Fitting an antibody to a tyrosine loop on a RelE/ParE toxin

A tyrosine in a surface loop is the landmark of this site, with both antibody chains gathered around it. The target is a type II toxin-antitoxin system RelE/ParE family toxin from Flavobacteriaceae, and the binder is an antibody Fv. All structures and binding effects here are computed, and none has been measured.

The target sequence: MGVYKLSSKASVDIAEIFEYGISKFGLNQARYYLKEMEECFTMLPVRPELRREAFYLYKSLYRYRFKSHVIFYTLDGNEAFIIRVLGQYMDFSKHI

The starting design: VH: EVQLVESGGVLVKPGGSLKLSCAASGFPLSNFLMSWVRQTPEKRLEWVATIDLIFGGTYYTDDVKGRFTVSRDNARNNLFLQMSHLRSEDTGIYYCSRIDYDTVSLFWGRGTTLTVSS VL: DIQMTQSPTSLSVSVGETVTITCRISENAKKYLAWYQQKEGKSPQLLVYAASNLADGVPSRFSGSGSGTQYSLKINSLQSEDFGNYYCQHISQGIVTFGGGTKVEIK

Predicted starting complex, target first:
Amino acid sequence: MGVYKLSSKASVDIAEIFEYGISKFGLNQARYYLKEMEECFTMLPVRPELRREAFYLYKSLYRYRFKSHVIFYTLDGNEAFIIRVLGQYMDFSKHI
Amino acid sequence: EVQLVESGGVLVKPGGSLKLSCAASGFPLSNFLMSWVRQTPEKRLEWVATIDLIFGGTYYTDDVKGRFTVSRDNARNNLFLQMSHLRSEDTGIYYCSRIDYDTVSLFWGRGTTLTVSS
Amino acid sequence: DIQMTQSPTSLSVSVGETVTITCRISENAKKYLAWYQQKEGKSPQLLVYAASNLADGVPSRFSGSGSGTQYSLKINSLQSEDFGNYYCQHISQGIVTFGGGTKVEIK
């Protein structure tokens, strides 16, 4: 497994996702969602087949769809730098 | 359903100012790259501006730098194009668009018509 | 700077003919290229994305191809509803570039 670090904006994104998840689905589901997301972050640097280039936005930028969110990240060896985690829908219940 | 509805296009004299609006529904526009594209009377499509969610930047075609500003209101899910020092060459249909990451293409609004004429 | 050259500028063709429109780009587009159809009074509509993928609801007589610096849109057995304007489009570093357009009209 790889390692990861979060940008300041990504940390805020994740906190907002957690707060939303608690309000809509309860604490246990919100914790489970974040646990799976963190596992995803450690997987990205070691699974090249999962990478999707987002070079049309920024050079060396990658994207990965995790459920109802898109993860934008860069890579440095075995480390992923998570830039943003952005929700794609107004109604998450249709996409869980 | 995903919709983009532009408004605010009118007849304006050269040198004037105008703010175009784009109401987005079905998605949180603050989480996507959003663009303004215009179509000239000659039917050419010209990119005007992009607002970038990744690093918070804005990009403009050279022709409009210093005259146009793109912005958004996250609470209302609206995108704006503030225009000043309008010229006859700015005449056209202004489209709001969303850049779709998976298809690397644009989702287009309905357009709003701006005419800059004496 | 990225330059896109779309050709031909216009076509006068009959129903049933095969049409090819070409888009040339000054740099490797990495298949980040889309094709749109626009009918009078309407917004552009996506036909092809990522060079060769047909958008939902687009008839199979449309196809896209190409790589690198040159891309094509083909319309097999053109129908009366296919007349209109066609545009190629590329995105690089958040900047959108369009071809000059191709008017396809009835002969």

Numbering runs sequentially along each chain, with no antibody scheme applied. Binder residues are marked VH or VL, and the others belong to the target.

That tyrosine is Tyr56, which meets the third binding loops of both chains. Nearby, the second VH loop lies against Tyr58, Phe72 and the strand carrying Ile83, Arg84 and Leu86, while the first reaches the stretch from Gly87 to Met90. Each candidate is made from the parent, the best design so far, and compared with it.

We begin with VH phenylalanine 32 to tyrosine, whose predicted effect on binding is neutral. Both rings rest against Gln88, and the new hydroxyl allows a hydrogen bond to that residue's backbone. The bond brings no clear gain, perhaps because water serves these groups equally well. The parent stays.

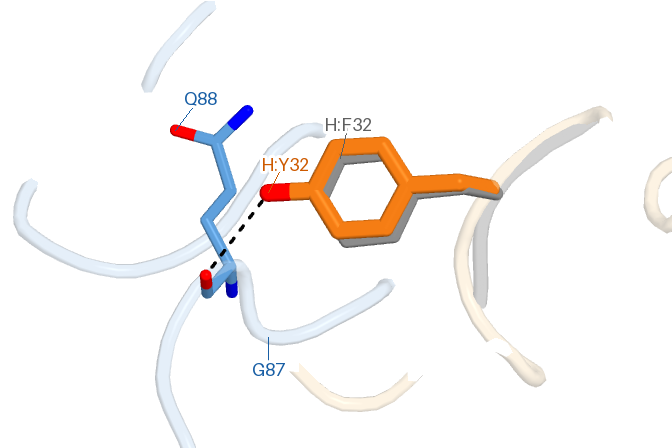
VH phenylalanine 32 to tyrosine near Gly87 and Gln88, with the old side chain gray, the new one orange and target residues blue. Here and below, any dashes link polar atoms that lie close in one sampled model; the text goes by what most predictions agree on, which may be fewer bonds.

In the VH phenylalanine 32 to isoleucine variant, the predicted interaction is greatly weakened. Where the ring lay against Gln88, the model can no longer place the residue reliably. A shorter, branched side chain may be a poor substitute for a flat face.

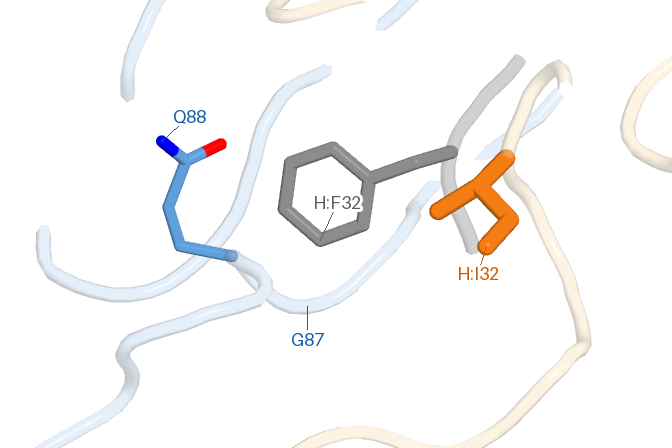
VH phenylalanine 32 to isoleucine near Gly87 and Gln88.

If the parent is mutated from VL serine 92 to glutamate, it is expected to bind about as strongly. Serine only grazes Tyr56, and glutamate merely brushes Phe55 and Tyr56 without finding a charged partner. VL Gln93 loses its hydrogen bond to the Phe55 backbone at little apparent cost. The mutation is left behind.

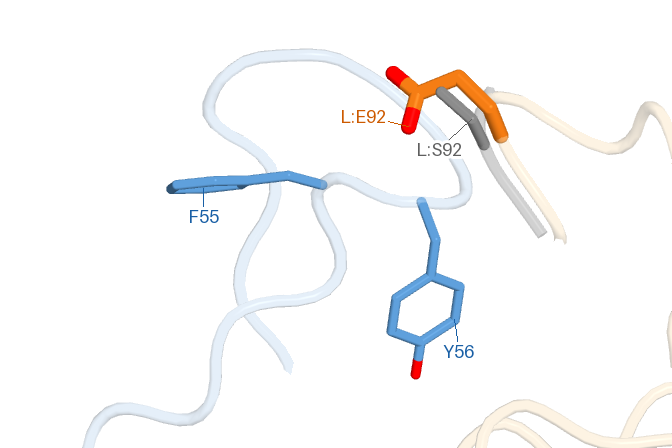
VL serine 92 to glutamate beside Phe55 and Tyr56.

The model says VH phenylalanine 32 to leucine severely weakens the interface. As with isoleucine, the contact with Gln88 gives way to an uncertain placement. Since tyrosine is tolerated and both aliphatic residues fare badly, the position seems to need an aromatic ring more than simple hydrophobicity.

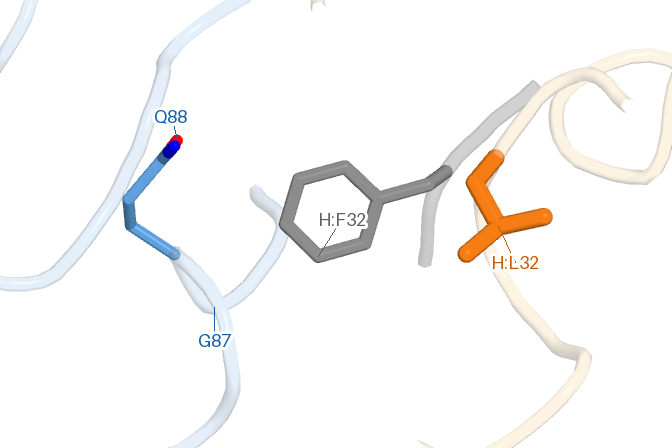
VH phenylalanine 32 to leucine near Gly87 and Gln88.

Next comes VH tyrosine 101 to leucine with VH aspartate 102 to leucine, and predicted binding is diminished. In the parent, VH Tyr101 leans on Leu57 and Phe72 and hydrogen-bonds through its backbone to Tyr56 and Arg63, while VH Asp102 forms a salt bridge with Arg63. Neither leucine finds a dependable position. Removing polar groups beside an arginine is a plausible cause, but the two mutations cannot be judged separately.

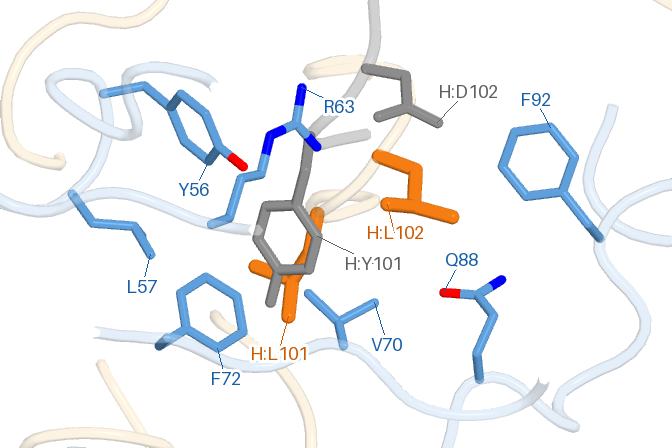
VH tyrosine 101 and aspartate 102 to leucine, with Tyr56, Leu57, Arg63 and Phe72.

For VH aspartate 52 to proline, the computed effect is unfavorable. Neither residue holds a steady contact with the target, so direct contacts do not explain it. VL Gln93 loses its bond to Phe55, but that loss was harmless earlier. Proline may instead distort the second VH loop.

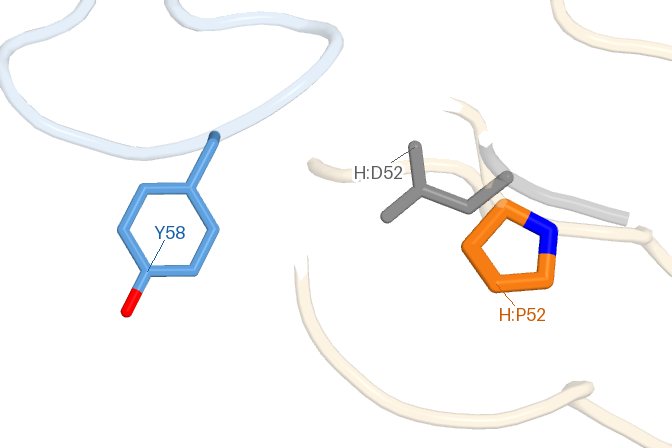
VH aspartate 52 to proline near Tyr58.

In the variant combining VH leucine 53 to proline and VH valine 104 to isoleucine, the predicted interaction is strengthened. Proline keeps the backbone hydrogen bond to Arg84 and the packing against Leu86, and isoleucine sits on Tyr56 as valine did. A stiffer loop or a fuller fit against the tyrosine could be responsible, though neither mutation is tested alone. Both enter the new parent.

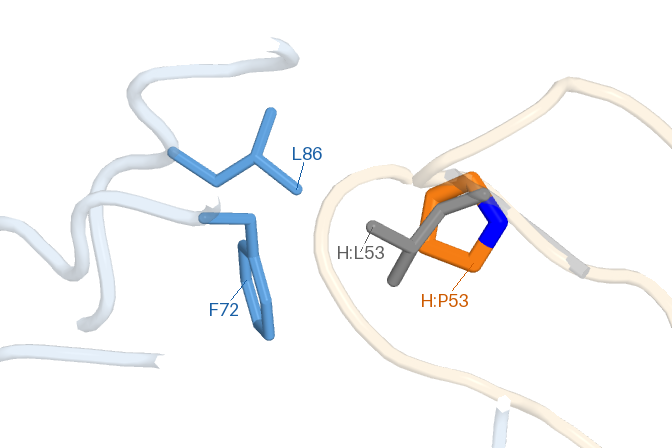
VH leucine 53 to proline beside Phe72 and Leu86.

If we now change VH proline 53 to asparagine, the binder is expected to hold less strongly. The backbone bond to Arg84 survives, but the contact with Leu86 goes. Elsewhere, VL Ile91 leaves Tyr56 and VH Asn77 picks up Met90. Leucine and proline both offer Leu86 a nonpolar surface, which is probably what asparagine lacks. Proline stays.

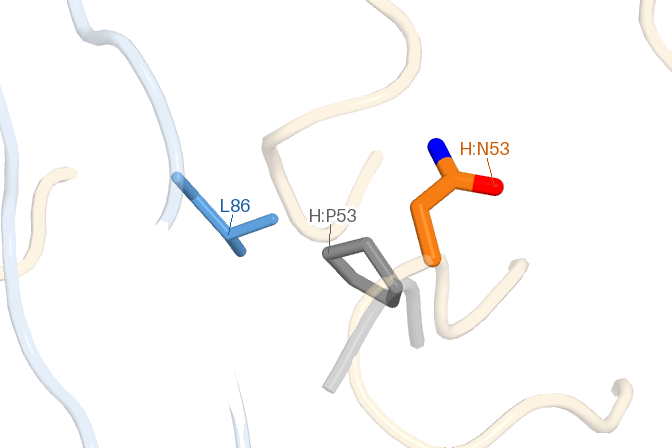
VH proline 53 to asparagine beside Leu86.

The model says VH asparagine 31 to arginine, together with VH phenylalanine 32 to threonine, weakens the interface. Arginine still touches Leu86 but lacks asparagine's hydrogen bond to the Gly87 backbone, and threonine has no lasting hold on Gln88. VH Pro28 slips off Gln88 and Tyr89, and new packing elsewhere does not compensate. The result fits a need for a ring at VH position 32, although arginine may share the blame.

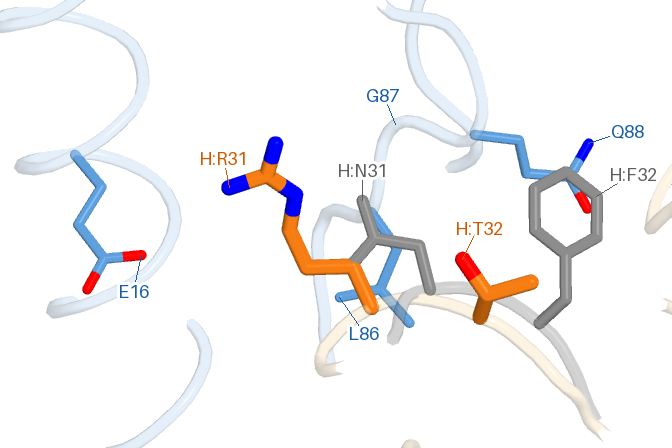
VH asparagine 31 to arginine and phenylalanine 32 to threonine, with Leu86, Gly87 and Gln88.

Mutate VH asparagine 31 to proline, and predicted binding is preserved. Proline gives up the hydrogen bond to Gly87 but nestles against Val70, Leu86 and Gly87, while VH Ser30 takes over bonding to that backbone. Other contacts lapse, including VH Phe32 on Gln88 and a salt bridge from VH Asp102 to Arg65. Gains and losses appear to cancel, and the parent stands.

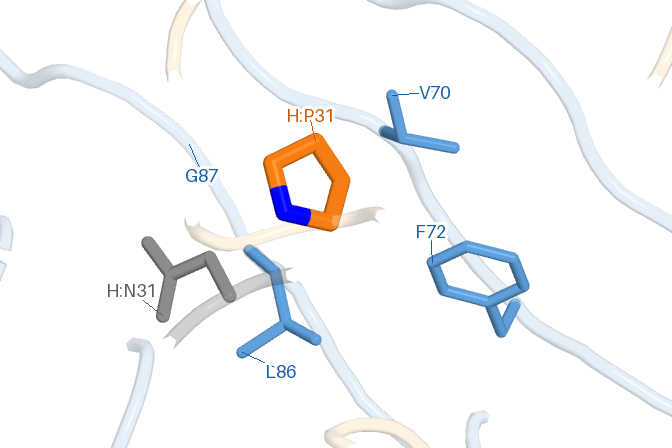
VH asparagine 31 to proline among Val70, Phe72, Leu86 and Gly87.

For VH tyrosine 101 to asparagine, the computed effect is favorable. The ring's packing on Leu57 goes, but asparagine hydrogen-bonds to Tyr56 and Gln88, still touches Phe72 and keeps the backbone bond to Arg63. VH Ile54 gains contacts with Leu57 and Tyr58 and a backbone bond to Arg84, while VH Asp102 loses its bridge to Arg63. A small amide seems to satisfy the polar neighbors and let the adjacent loop settle. This candidate becomes the parent.

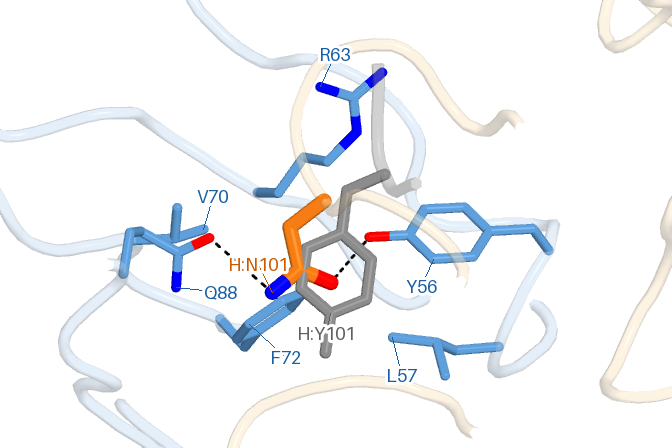
VH tyrosine 101 to asparagine among Tyr56, Leu57, Arg63, Phe72 and Gln88.

In the VH isoleucine 54 to phenylalanine variant, the modelled interaction is much weaker. The ring touches the same Leu57, Tyr58, Phe72 and Arg84, but the backbone bond switches from Arg84 to Lys9. VH Asn101 loses its bonds to Tyr56 and Arg63, and VH Asp52 leaves Tyr58. Although the Arg63 salt bridge returns, the ring looks too bulky for this pocket and probably displaces its neighbors.

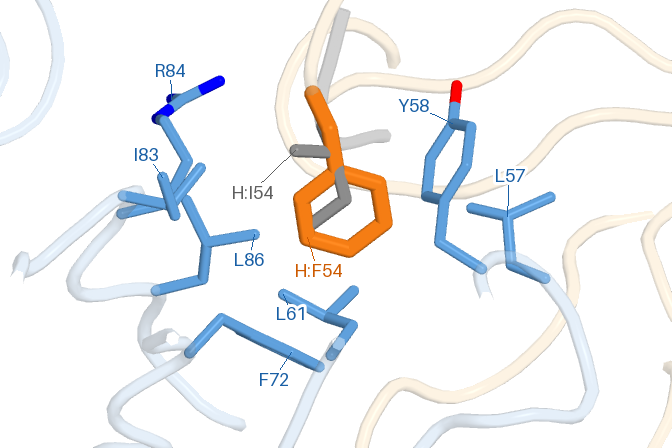
VH isoleucine 54 to phenylalanine among Leu57, Tyr58, Phe72 and Arg84.

If the parent takes both VH proline 28 to valine and VH phenylalanine 55 to valine, it is predicted to bind less strongly. VH Val28 keeps Met90 but lets go of Tyr89, and VH Val55 no longer reaches Tyr58 or Ile83 steadily. The bond from VH Asn101 to Tyr56 and a salt bridge from VL Lys30 to Glu53 also disappear. Lost hydrophobic cover is a likely cause, though neither mutation is isolated.

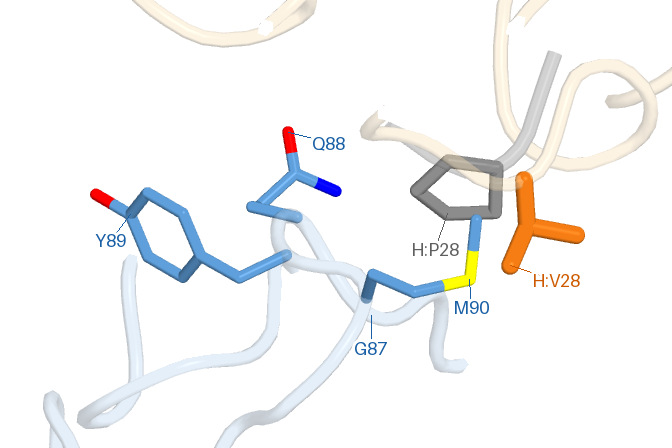
VH proline 28 to valine near Gln88, Tyr89 and Met90.

The model says VL isoleucine 91 to valine strengthens the interface. Both side chains sit against Tyr56, and the contact gained is elsewhere, between VH Ile54 and Leu61. Trimming one carbon may ease the fit around the tyrosine, but the contacts do not settle the reason. Valine is carried into the new parent.

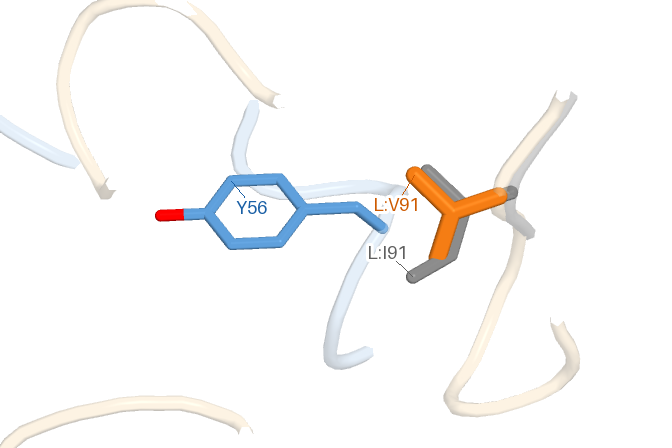
VL isoleucine 91 to valine beside Tyr56.

With VH phenylalanine 27 to lysine, predicted binding is preserved. Phenylalanine only skims Gln88 and Met90, and lysine does much the same while also brushing Tyr89. VH Gly26 gains a backbone bond with Met90 and VH Asn77 packs against it, without clear benefit. The parent is unchanged.

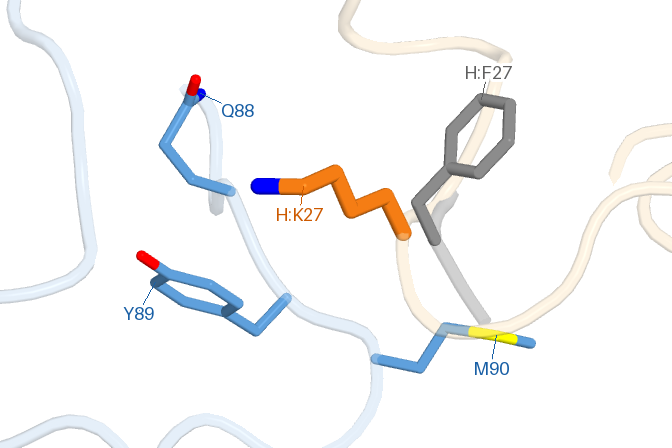
VH phenylalanine 27 to lysine near Gln88, Tyr89 and Met90.

For VH proline 28 to phenylalanine, the computed effect is neutral. Proline lies across Gln88, Tyr89 and Met90, whereas phenylalanine touches only Met90, and VH Asn31 gains packing on Gly87. This edge of the site appears forgiving, and proline is retained.

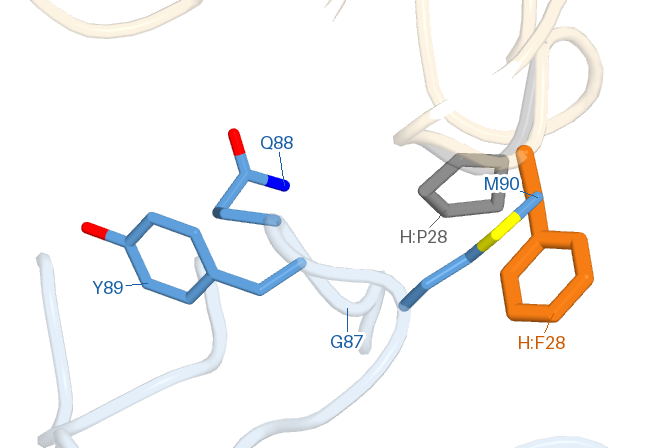
VH proline 28 to phenylalanine near Gln88, Tyr89 and Met90.

In the VL serine 92 to leucine variant, the predicted interaction holds level. Serine by now rests against Phe55, and leucine does the same. Together with the glutamate result, this suggests that the side chain matters little here, so serine remains.

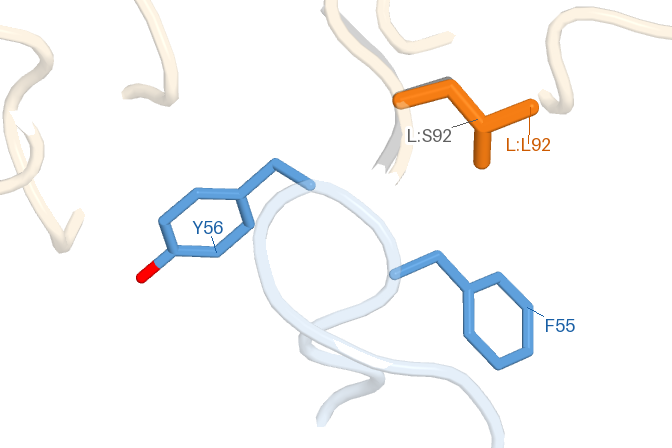
VL serine 92 to leucine beside Phe55 and Tyr56.

The best design overall carries VH Pro53, VH Asn101, VH Ile104 and VL Val91. It is predicted to bind far better than the starting design, and its interface is modelled with confidence.

The final design: VH: EVQLVESGGVLVKPGGSLKLSCAASGFPLSNFLMSWVRQTPEKRLEWVATIDPIFGGTYYTDDVKGRFTVSRDNARNNLFLQMSHLRSEDTGIYYCSRIDNDTISLFWGRGTTLTVSS VL: DIQMTQSPTSLSVSVGETVTITCRISENAKKYLAWYQQKEGKSPQLLVYAASNLADGVPSRFSGSGSGTQYSLKINSLQSEDFGNYYCQHVSQGIVTFGGGTKVEIK

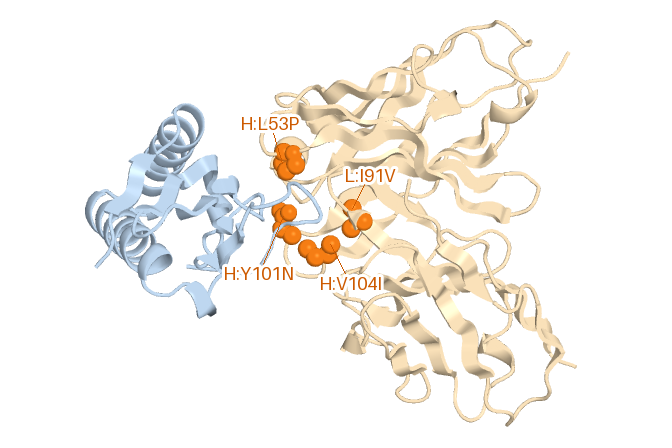
The whole final complex, with the target pale blue, the binder pale orange and side chains that differ from the start as orange spheres.

The predictions favor surrounding Tyr56 with compact nonpolar side chains, here VL Val91, VH Ile99 and VH Ile104, while the backbones of VL Gln93 and VL Gly94 hydrogen-bond to its main chain. At VH position 101 they prefer a small amide that bonds to Tyr56 and Gln88. Salt bridges from VH Asp102 to Arg65 and from VL Lys30 to Glu53 accompany this core, though neither is tested alone.

On the neighboring hydrophobic patch, they favor a nonpolar residue at VH position 53 against Leu86, isoleucine at VH position 54 among Leu57, Tyr58 and Phe72, and probably a large side chain at VH position 55 over Ile83. Gln88 is best met by an aromatic ring at VH position 32. VH positions 27 and 28 and VL position 92 appear to leave room for variation.

The changes to avoid, on these predictions, are an aliphatic residue at VH position 32, a bulky ring at VH position 54, asparagine at VH position 53, proline at VH position 52, and paired leucines at VH positions 101 and 102.